A tryptophan on a helix, with a tyrosine beside it and two glycines one turn away, is the landmark of this site on a nucleotidyltransferase domain-containing protein from an unclassified Halogeometricum. The binder is a 91-residue minibinder. Nothing here has been measured in a lab: structures and outcomes alike are computed.

Target: MTGKSGKSPEEIAEITGGDIEEIRAAFESVRIIRAPENTDTEDIATHVRSIAARNDLTLDKVIVYGSVARQEATSESDVDLVVVSADFVDVGFHERAGGIYWEWDTDRYPVPDLIALTPEEFEQRRMREGDVVQIAAQQGLHF

Starting binder: MKPLFDKEEVSLIALAHLSGELRPNSRILVAEVSRSKVGKLKGQVFIVVVYDPDDDDYLVRTVYPNKNGRAIIRPDRDLEANEKDVLAALR

The two are predicted to dock like this:
């Protein structure tokens, strides 16, 4: 369990001068969905591919790795994903995945943690010792 | 349909998520990153930088709004490798 040692909404309101009700709403908006209904890796991969297809994004690879792929996930685990697409070429790294996060079904599937790469970036990083992408390529489930 | 997030809402979400990391002198900087050129995807992305002037240090998080009104905050481990790109996005 990740312990939270942070400030209360009341403390934040005092520090910032902000509206307590807006701050309380913000605390609810960071809530992670607990005990997701479906941790099946094939269904998760299908989910991300369906989001991409509806949005004219072609995914060359989908790799599920980490604790969900190893069947070691807890109710608080994220699902770790690498997605690879030529459509990410000339798109800044932080500008690639936002739509996938926007459309993700947070009621059904674990919260995603996406690494979105071009094919060239994927090949370079999978060959780099100690890179998480190498771990994903070697140990993950490819869809 | 839920209205899109603005910088003030993201700042409050960042405050809630990072409340244990804040000090009285902490500064929070929020920028919406352009999301052009990825198919028809329309998701917002925000970069949040929490600056601690006492240590001259900062934390970076990426905030991804979700259509059900929640936000997904990505750990900054991978973002540390891309700090230059993140800071450039804040200009």
């Amino acid at each position: 369990m990740t312990g939270k040692s942070g400030k209360s909404p009341e403390e934040i309101a005092e520090i910032t001068g902000g509206d307590i009700e807006e701050i309380r709403a913000a605390f609810e908006s960071v809530r992670i969905i607990r005990a997701p209904e479906n941790t099946d890796t094939e269904d998760i991969a299908t989910h991300v591919r369906s989001i991409a297809a509806r949005n004219d994004l072609t995914l060359d690879k989908v790799i599920v790795y980490g604790s969900v792929a190893r069947q070691e996930a807890t109710s608080e685990s994220d699902v770790d994903l690498v997605v690879v697409s030529a459509d990410f070429v000339d798109v800044g790294f932080h500008e690639r995945a936002g739509g996938i996060y926007w459309e993700w079904d947070t009621d059904r599937y674990p919260v995603p943690d996406l690494i979105a790469l071009t094919p060239e970036e994927f090949e370079q990083r999978r060959m780099r010792e100690g890179d998480v992408v190498q771990i994903a390529a070697q140990q993950g489930l490819h869809f | 349909m839920k209205p899109l997030f603005d910088k003030e809402e993201v700042s409050l979400i960042a405050l809630a998520h990072l409340s244990g990391e804040l000090r009285p002198n902490s500064r929070i900087l929020v920028a919406e990153v352009s999301r052009s050129k990825v198919g028809k995807l329309k998701g917002q992305v925000f970069i949040v930088v929490v600056y601690d002037p006492d240590d001259d240090d900062y934390l970076v998080r990426t905030v991804y709004p979700n259509k059900n009104g929640r936000a997904i905050i990505r750990p900054d481990r991978d973002l540390e490798a891309n700090e230059k790109d993140v800071l450039a996005a804040l200009r």

The binder's sheet lies against that helix, meeting the target's His94, Tyr101 and Trp102, while its first helix meets the target's N-terminal region, from Gly6 to Val30. Each mutant is made from the template, the best design so far, which at first is the starting binder.

Versus the template, D76A/R77H is predicted to bind equally well. Both positions lie in a binder loop and have no steady contact to begin with. Ala76 still has none, while His77 packs against the target's Asp113 and hydrogen bonds to it, for no net gain.

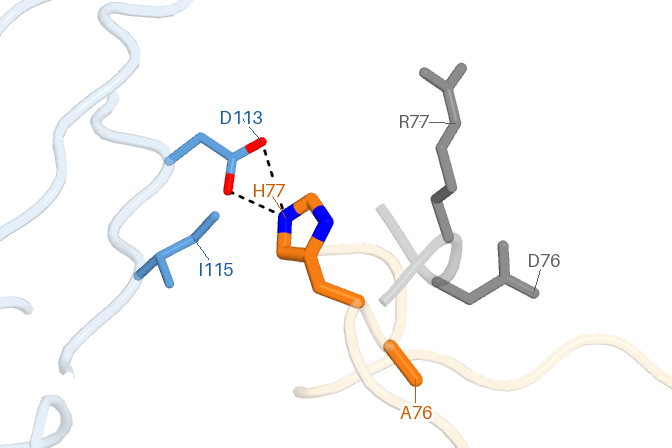
R77H and D76A near target Asp113 and Ile115, with the old binder laid onto the new pose, old side chains gray, new ones orange and target residues blue. Here and below, any dashes link polar atoms that lie close in one sampled model; the discussion ignores those that don't recur across predictions.

It would seem that N68R/R70M/D78S/V86I leaves predicted affinity where it was. Binder loop position 68 trades a hydrogen bond to target Thr106 for a salt bridge with Asp105. Met70 removes a positive charge near target Arg31 and packs there instead, Ile86 reaches target His94, and Ser78 stays out of contact. The chemistry looks sensible, but the template stands.

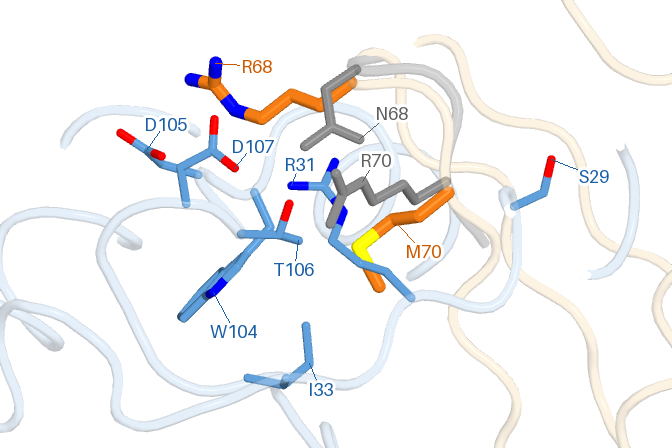
N68R and R70M with target Arg31, Asp105 and Thr106.

A16R/N66D is predicted to be unfavorable for binding. In the binder's first helix, Arg16 keeps Ala16's contact with target Phe27, adding a backbone hydrogen bond, but loses Ala26. In the fourth strand, Asn66 bonds to the backbone of target Tyr101, Trp102 and Trp104, whereas Asp66 merely rests on Trp102. An amide can donate to the free carbonyls at a helix end and a carboxylate cannot, which may explain the loss.

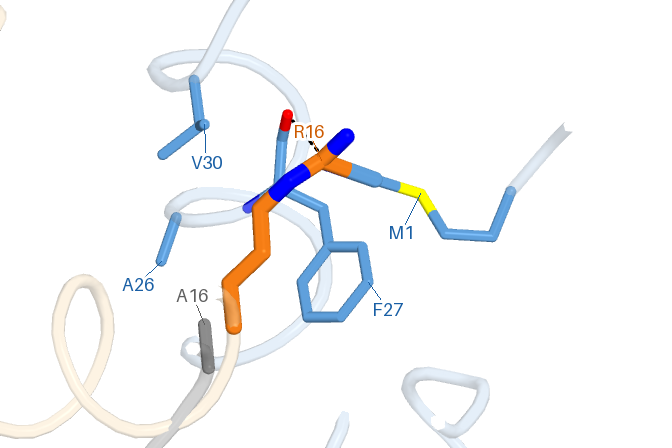
A16R with target Ala26, Phe27 and Val30.

Per the model, binding after L22V/N68I/R74Y moves sharply downward. In the template, binder Leu22 makes a backbone hydrogen bond to target Lys7, Asn68 bonds to Thr106, and Arg74 pairs with Asp113. The mutant cannot be placed reliably on the target, so we have no new contacts to read and cannot single out a mutation.

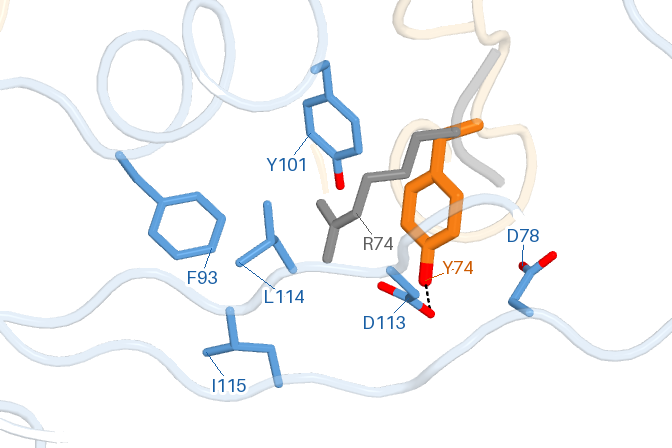
R74Y with target Asp78, Tyr101 and Asp113.

Binding under K40G/L41R/R70Y/A71G is predicted to be impaired. Gly40 gives up the binder lysine's salt bridge with target Asp56 and its backbone bond to Asn55. Arg41 keeps only Gly99 of the leucine's three target partners, losing Asn55 and Leu57. In the fifth strand, Tyr70 only grazes the target and Gly71 loses a backbone bond to target Ser29. Two flexible glycines and a charge replacing a packed leucine plausibly loosen the fit.

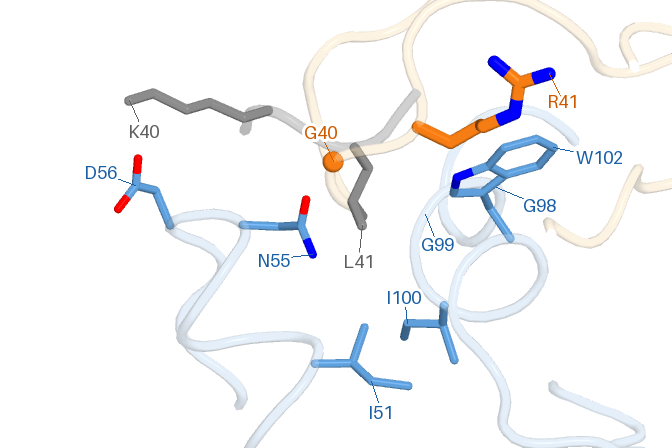
L41R and K40G with target Asn55, Asp56 and Gly99.

Predicted affinity after R70I/L79K: unchanged. Binder Ile70 packs against target Thr106, and position 79, in the second helix, has no steady contact as either residue. Once again, removing the charge near target Arg31 brings no evident benefit.

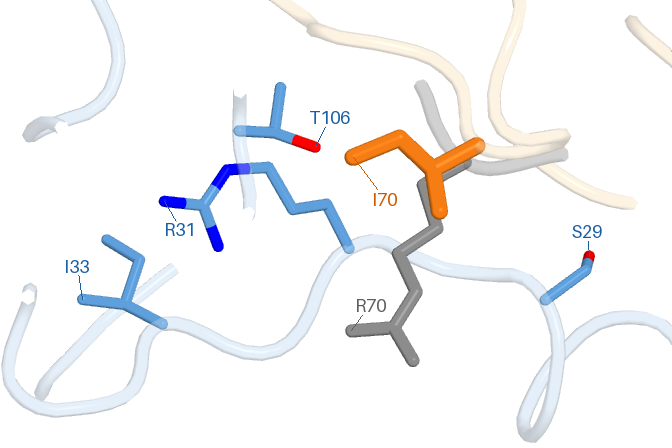
R70I with target Arg31, Ile33 and Thr106.

Versus the template, G20N/L22R/G43M is expected to bind far worse. Binder Gly20 lies lightly against target residues 5 to 7, Leu22 bonds through its backbone to Lys7, and Gly43 skims Gly98, Gly99 and Trp102. No trustworthy pose emerges for the mutant. A methionine may not fit where the sheet passes so near the target helix, but that is a guess.

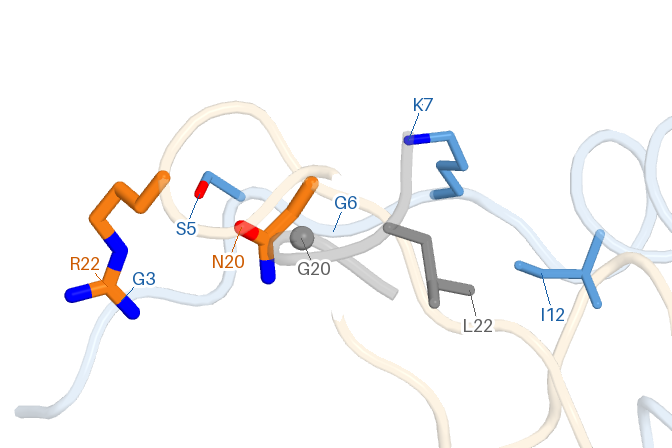
L22R and G20N near target Gly6, Lys7 and Ile12, with the mutant laid onto the template's pose.

It would seem that L12E/L15Q/A16V/N66Y leaves predicted affinity lower. In the binder's first helix, Glu12 puts an acid beside target Glu22, Gln15 keeps the leucine's packing and adds a hydrogen bond to target Thr16, and Val16 extends to target Val30. Binder Tyr66 packs on target Tyr101 and Thr106 but, like aspartate, forfeits the asparagine's backbone bonds. That loss and the charge repulsion are the likeliest costs.

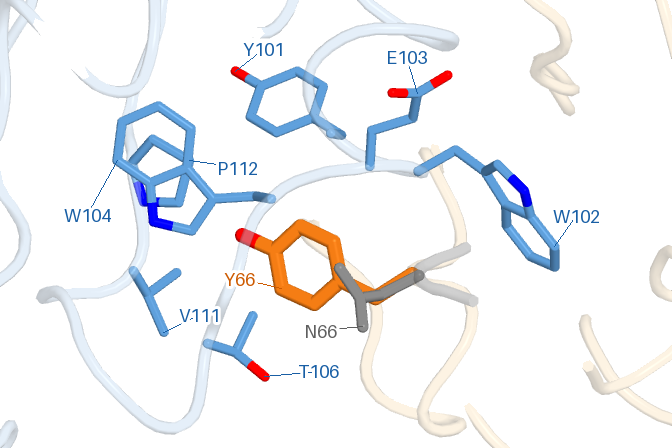
N66Y with target Tyr101, Trp102, Trp104 and Thr106.

L12M/L22Y/Y64R/R74A is unfavorable for predicted binding. Binder Met12 adds a contact with target Ile23, but Tyr22 loses the bond to target Lys7. Arg64 stays on target Tyr101 and bonds to the His94 backbone, without covering Gly98 as the tyrosine does. Ala74 is too short to engage target Asp113 properly. The damage may well be shared.

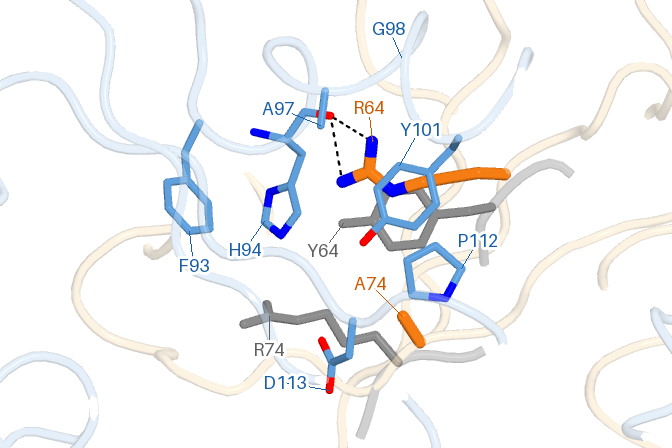
R74A and Y64R with target His94, Gly98, Tyr101 and Asp113.

Per the model, binding after A16V/G20D/T62V/R77H moves upward, and this mutant becomes the template. Binder Val16 adds target Val30 to Ala26 and Phe27, suiting that apolar patch, and Val62 packs against target His94, which the threonine only brushes. His77 settles on target Phe93, Asp113 and Ile115, hydrogen bonding to the aspartate, while Asp20 makes only glancing contact. Fuller packing probably helps, though A16V and R77H have each appeared before in mutants that brought no gain.

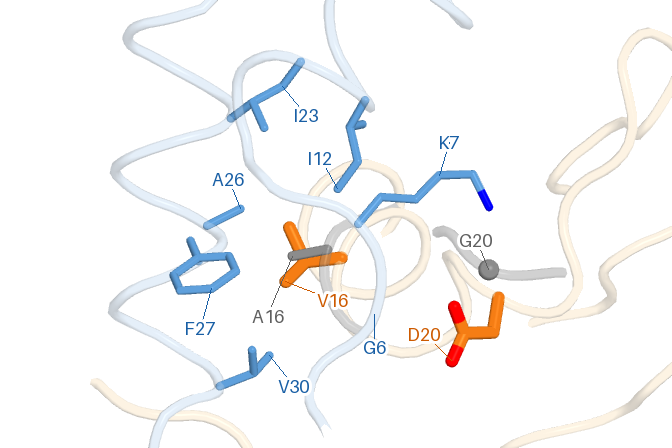
A16V and G20D with target Gly6, Lys7, Ala26, Phe27 and Val30.

Binding under R70Q/A71K/R74Y is severely impaired in the prediction. All three lie in the binder's fifth strand. Gln70 loses the packing on target Ser29 and the bond to the Arg31 backbone that the arginine makes in this template. Lys71 exchanges a backbone bond to target Ser29 for contact with Thr106. Tyr74 keeps none of the arginine's hold on target Asp78, Tyr101, Pro112 and Asp113. With binder Ile72 also leaving Tyr101 and Val111, the strand appears to be unseated.

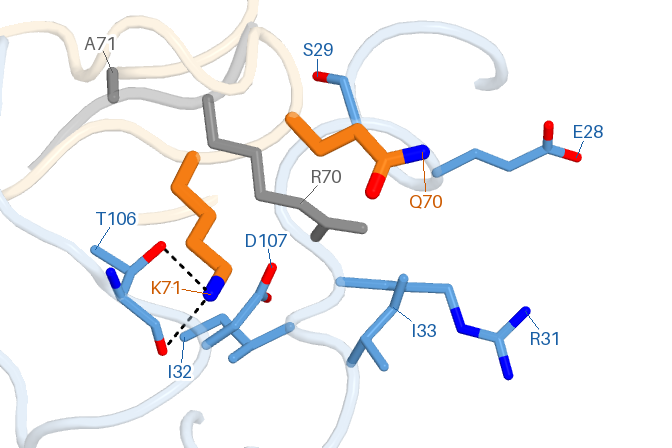
R70Q and A71K with target Ser29, Arg31 and Thr106.

Predicted affinity after K42R/R74Q: improved, so both mutations are carried forward. Binder position 42 only skims target Gly99 and Trp102 either way. Gln74 replaces the salt bridge to target Asp78 with a hydrogen bond, and keeps the packing on Tyr101 and Asp113 and the bond to the Pro112 backbone. A neutral amide may be cheaper to bury here, although the contacts show no obvious gain and the two mutations are not separated.

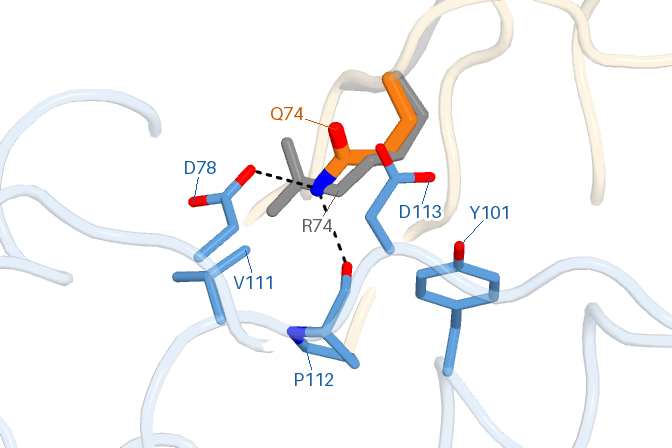
R74Q with target Asp78, Tyr101, Pro112 and Asp113.

Versus the template, S19A/I72R is predicted to bind far worse. Without its hydroxyl, binder position 19 loses a hydrogen bond to the backbone of target Lys7. Arg72 forms salt bridges with target Asp78 and Asp113, but gives up the isoleucine's packing on Val111 and Pro112, and binder Gln74 loses its bond to Asp78. The arginine seems to compete with its neighbor while vacating an apolar seat.

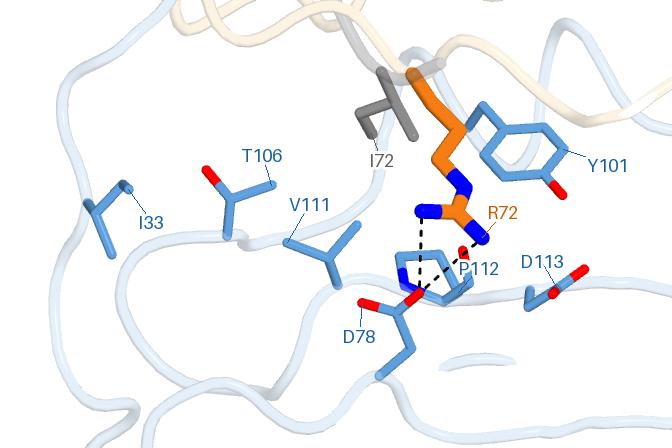
I72R with target Asp78, Tyr101, Val111, Pro112 and Asp113.

It would seem that L12E/I47E leaves predicted affinity lower. Binder Glu12 still packs against the target, but again sets like charges together at target Glu22. In the third strand, Glu47 loses the isoleucine's contact with target His94. Either acid could be responsible.

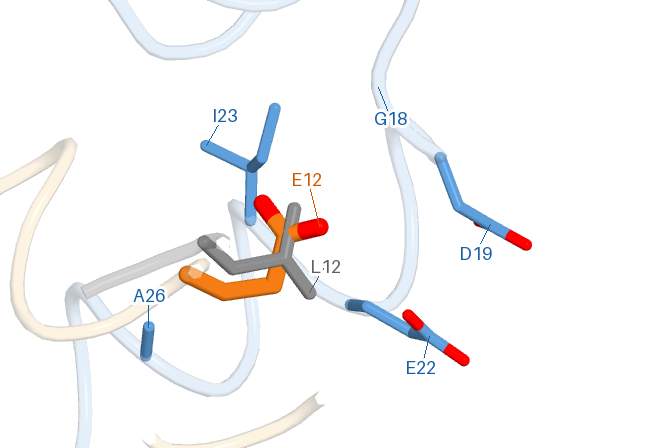
L12E with target Glu22, Ile23 and Ala26.

L15M/P24K/V33P/S34R is predicted to be favorable for binding and gives the new template. Binder Met15 covers target Ile12 and Thr16 as leucine does, and Lys24 just grazes target Ile15. Pro33 drops the valine's contacts with target His94 and Glu95, but Arg34 now lies against Glu95, a complementary charge. Binder Ser36 also gains a bond to the backbone of target Gly98, so better seating of the second strand may account for the gain.

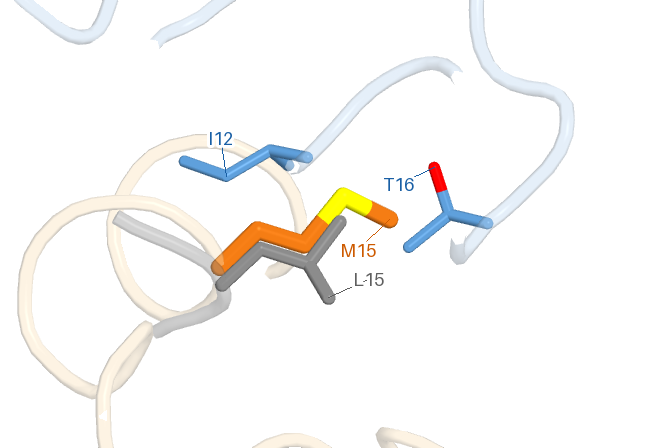
L15M with target Ile12 and Thr16.

Per the model, binding after L4I/R34L/R70H/H77F moves downward. Binder Ile4 loses the leucine's contact with target Trp102, and Leu34 packs on target His94 and Glu95 without a complementary charge. His70 swaps a salt bridge with target Asp107 for contacts with Ile33 and Thr106. Phe77 stays on target Asp113 and Ile115, but leaves Phe93 and cannot hydrogen bond to the aspartate. The lost polar pairings are a plausible cause.

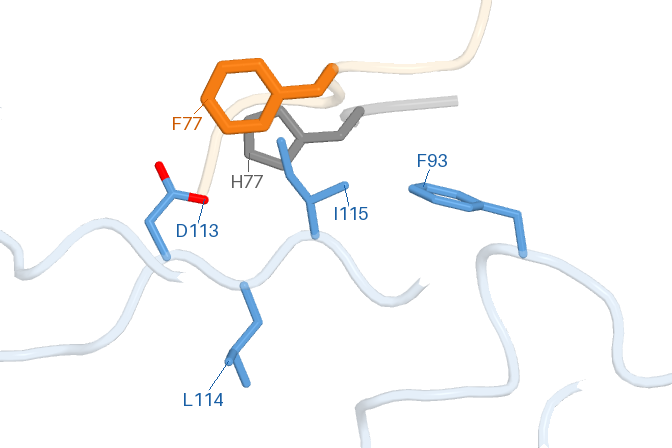
H77F with target Phe93, Asp113 and Ile115.

Binding under L12N/V16A/V38S/Q74R is predicted to be badly impaired. The pose shifts, and binder Asn12 and Ala16 lose hold of the target's helix from Glu22 to Val30. In the second strand, Ser38 abandons the valine's seat among target Asp87, Phe88, Val91 and Arg96. Arg74 restores the salt bridge to target Asp78, which apparently cannot make up for three lost hydrophobic anchors.

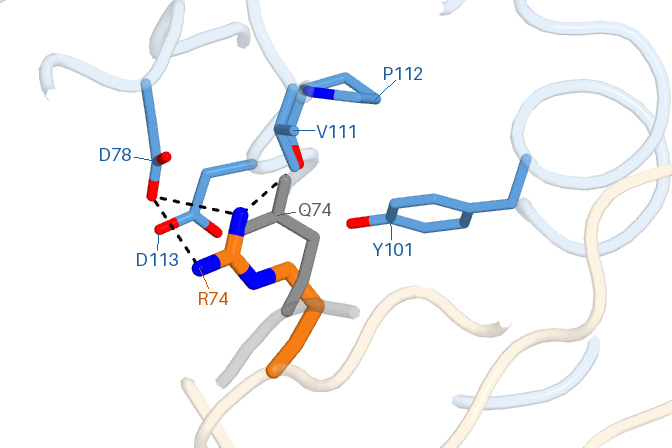
Q74R with target Asp78, Tyr101, Pro112 and Asp113.

Predicted affinity after H17E/D76A/N82V: improved, and the template takes all three. Binder Glu17 and Val82, previously out of contact, pack on target Val30 and His94 respectively. Ala76 gives up the aspartate's hydrogen bond to His94, but the backbone of binder His77 now bonds to that residue. D76A was part of a neutral mutant earlier, so the new packing may matter more, though nothing isolates it.

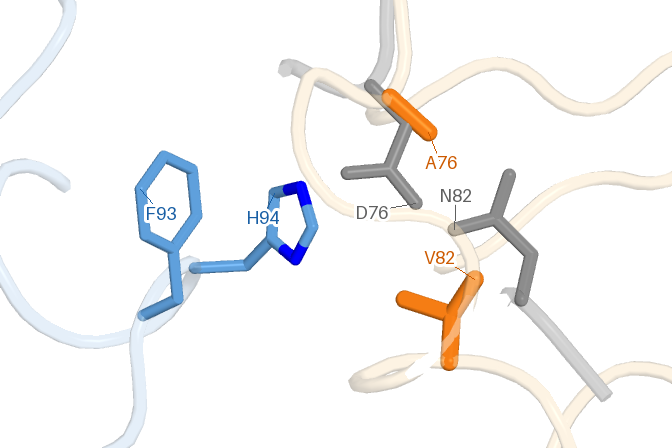
D76A and N82V with target Phe93 and His94.

Versus the template, V16A/V38A/V62T/Q74R is expected to bind far worse. Binder Thr62 still packs on target His94, and Arg74 pairs with target Asp78 and Asp113. But Ala16 loses the patch around target Phe27, Ala38 only brushes target Asp87, and the pose shifts as binder Leu12 also lets go. Shrinking both valines has now twice accompanied a large loss, each time together with Q74R.

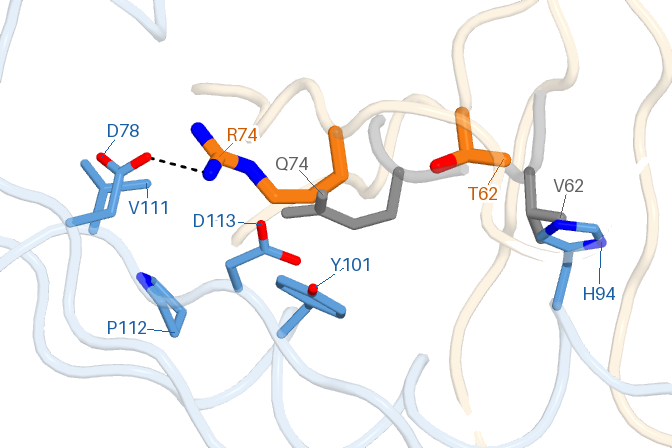
Q74R and V62T with target Asp78, His94, Tyr101 and Asp113.

The best design overall is the H17E/D76A/N82V mutant, which also carries A16V/G20D/T62V/R77H, K42R/R74Q and L15M/P24K/V33P/S34R. It is predicted to bind far better than the starting binder, with a confidently modelled interface.

Final binder: MKPLFDKEEVSLIAMVELSDELRKNSRILVAEPRRSKVGKLRGQVFIVVVYDPDDDDYLVRVVYPNKNGRAIIQPAHDLEAVEKDVLAALR

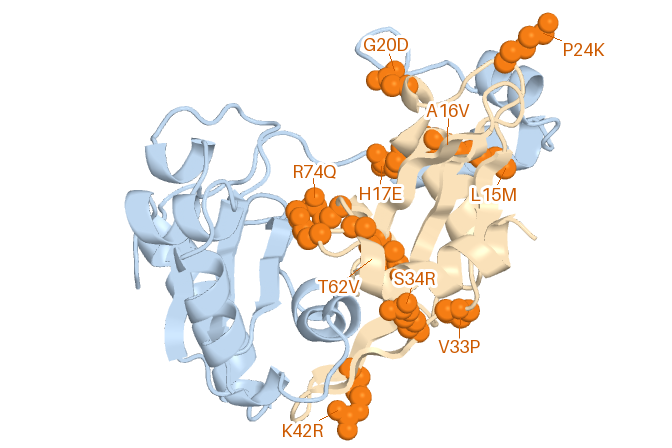
The whole final complex, with the target pale blue, the binder pale orange and side chains that differ from the start as orange spheres.

What the predictions favor, bearing in mind that every mutation was tested in company, is a set of hydrophobic anchors joined by hydrogen bonds. The binder's first helix does best with leucine at 12, methionine at 15 and valine at 16, facing target Ile12, Ile23, Phe27 and Val30, and with Ser19 and Leu22 holding target Lys7. On the sheet, binder Val38 belongs against target Phe88 and Val91, Leu41 against Leu57, Tyr64 over Gly98, and Ile72 against Tyr101, Val111 and Pro112. Target His94 suits small apolar neighbors, such as the binder's valines at 45, 62 and 82.

The favored polar residues on the binder are Asn66 for the target backbone around Trp102, Gln74 for Asp78 and the Pro112 backbone, His77 for Asp113, and Arg34 for Glu95. Binder position 70 tolerates methionine or isoleucine. The predictions argue against an acid at binder position 12, shrinking 16 and 38, replacing Asn66, tyrosine at 74, and trading the packing of Ile72 for salt bridges, however inviting the target's aspartates look.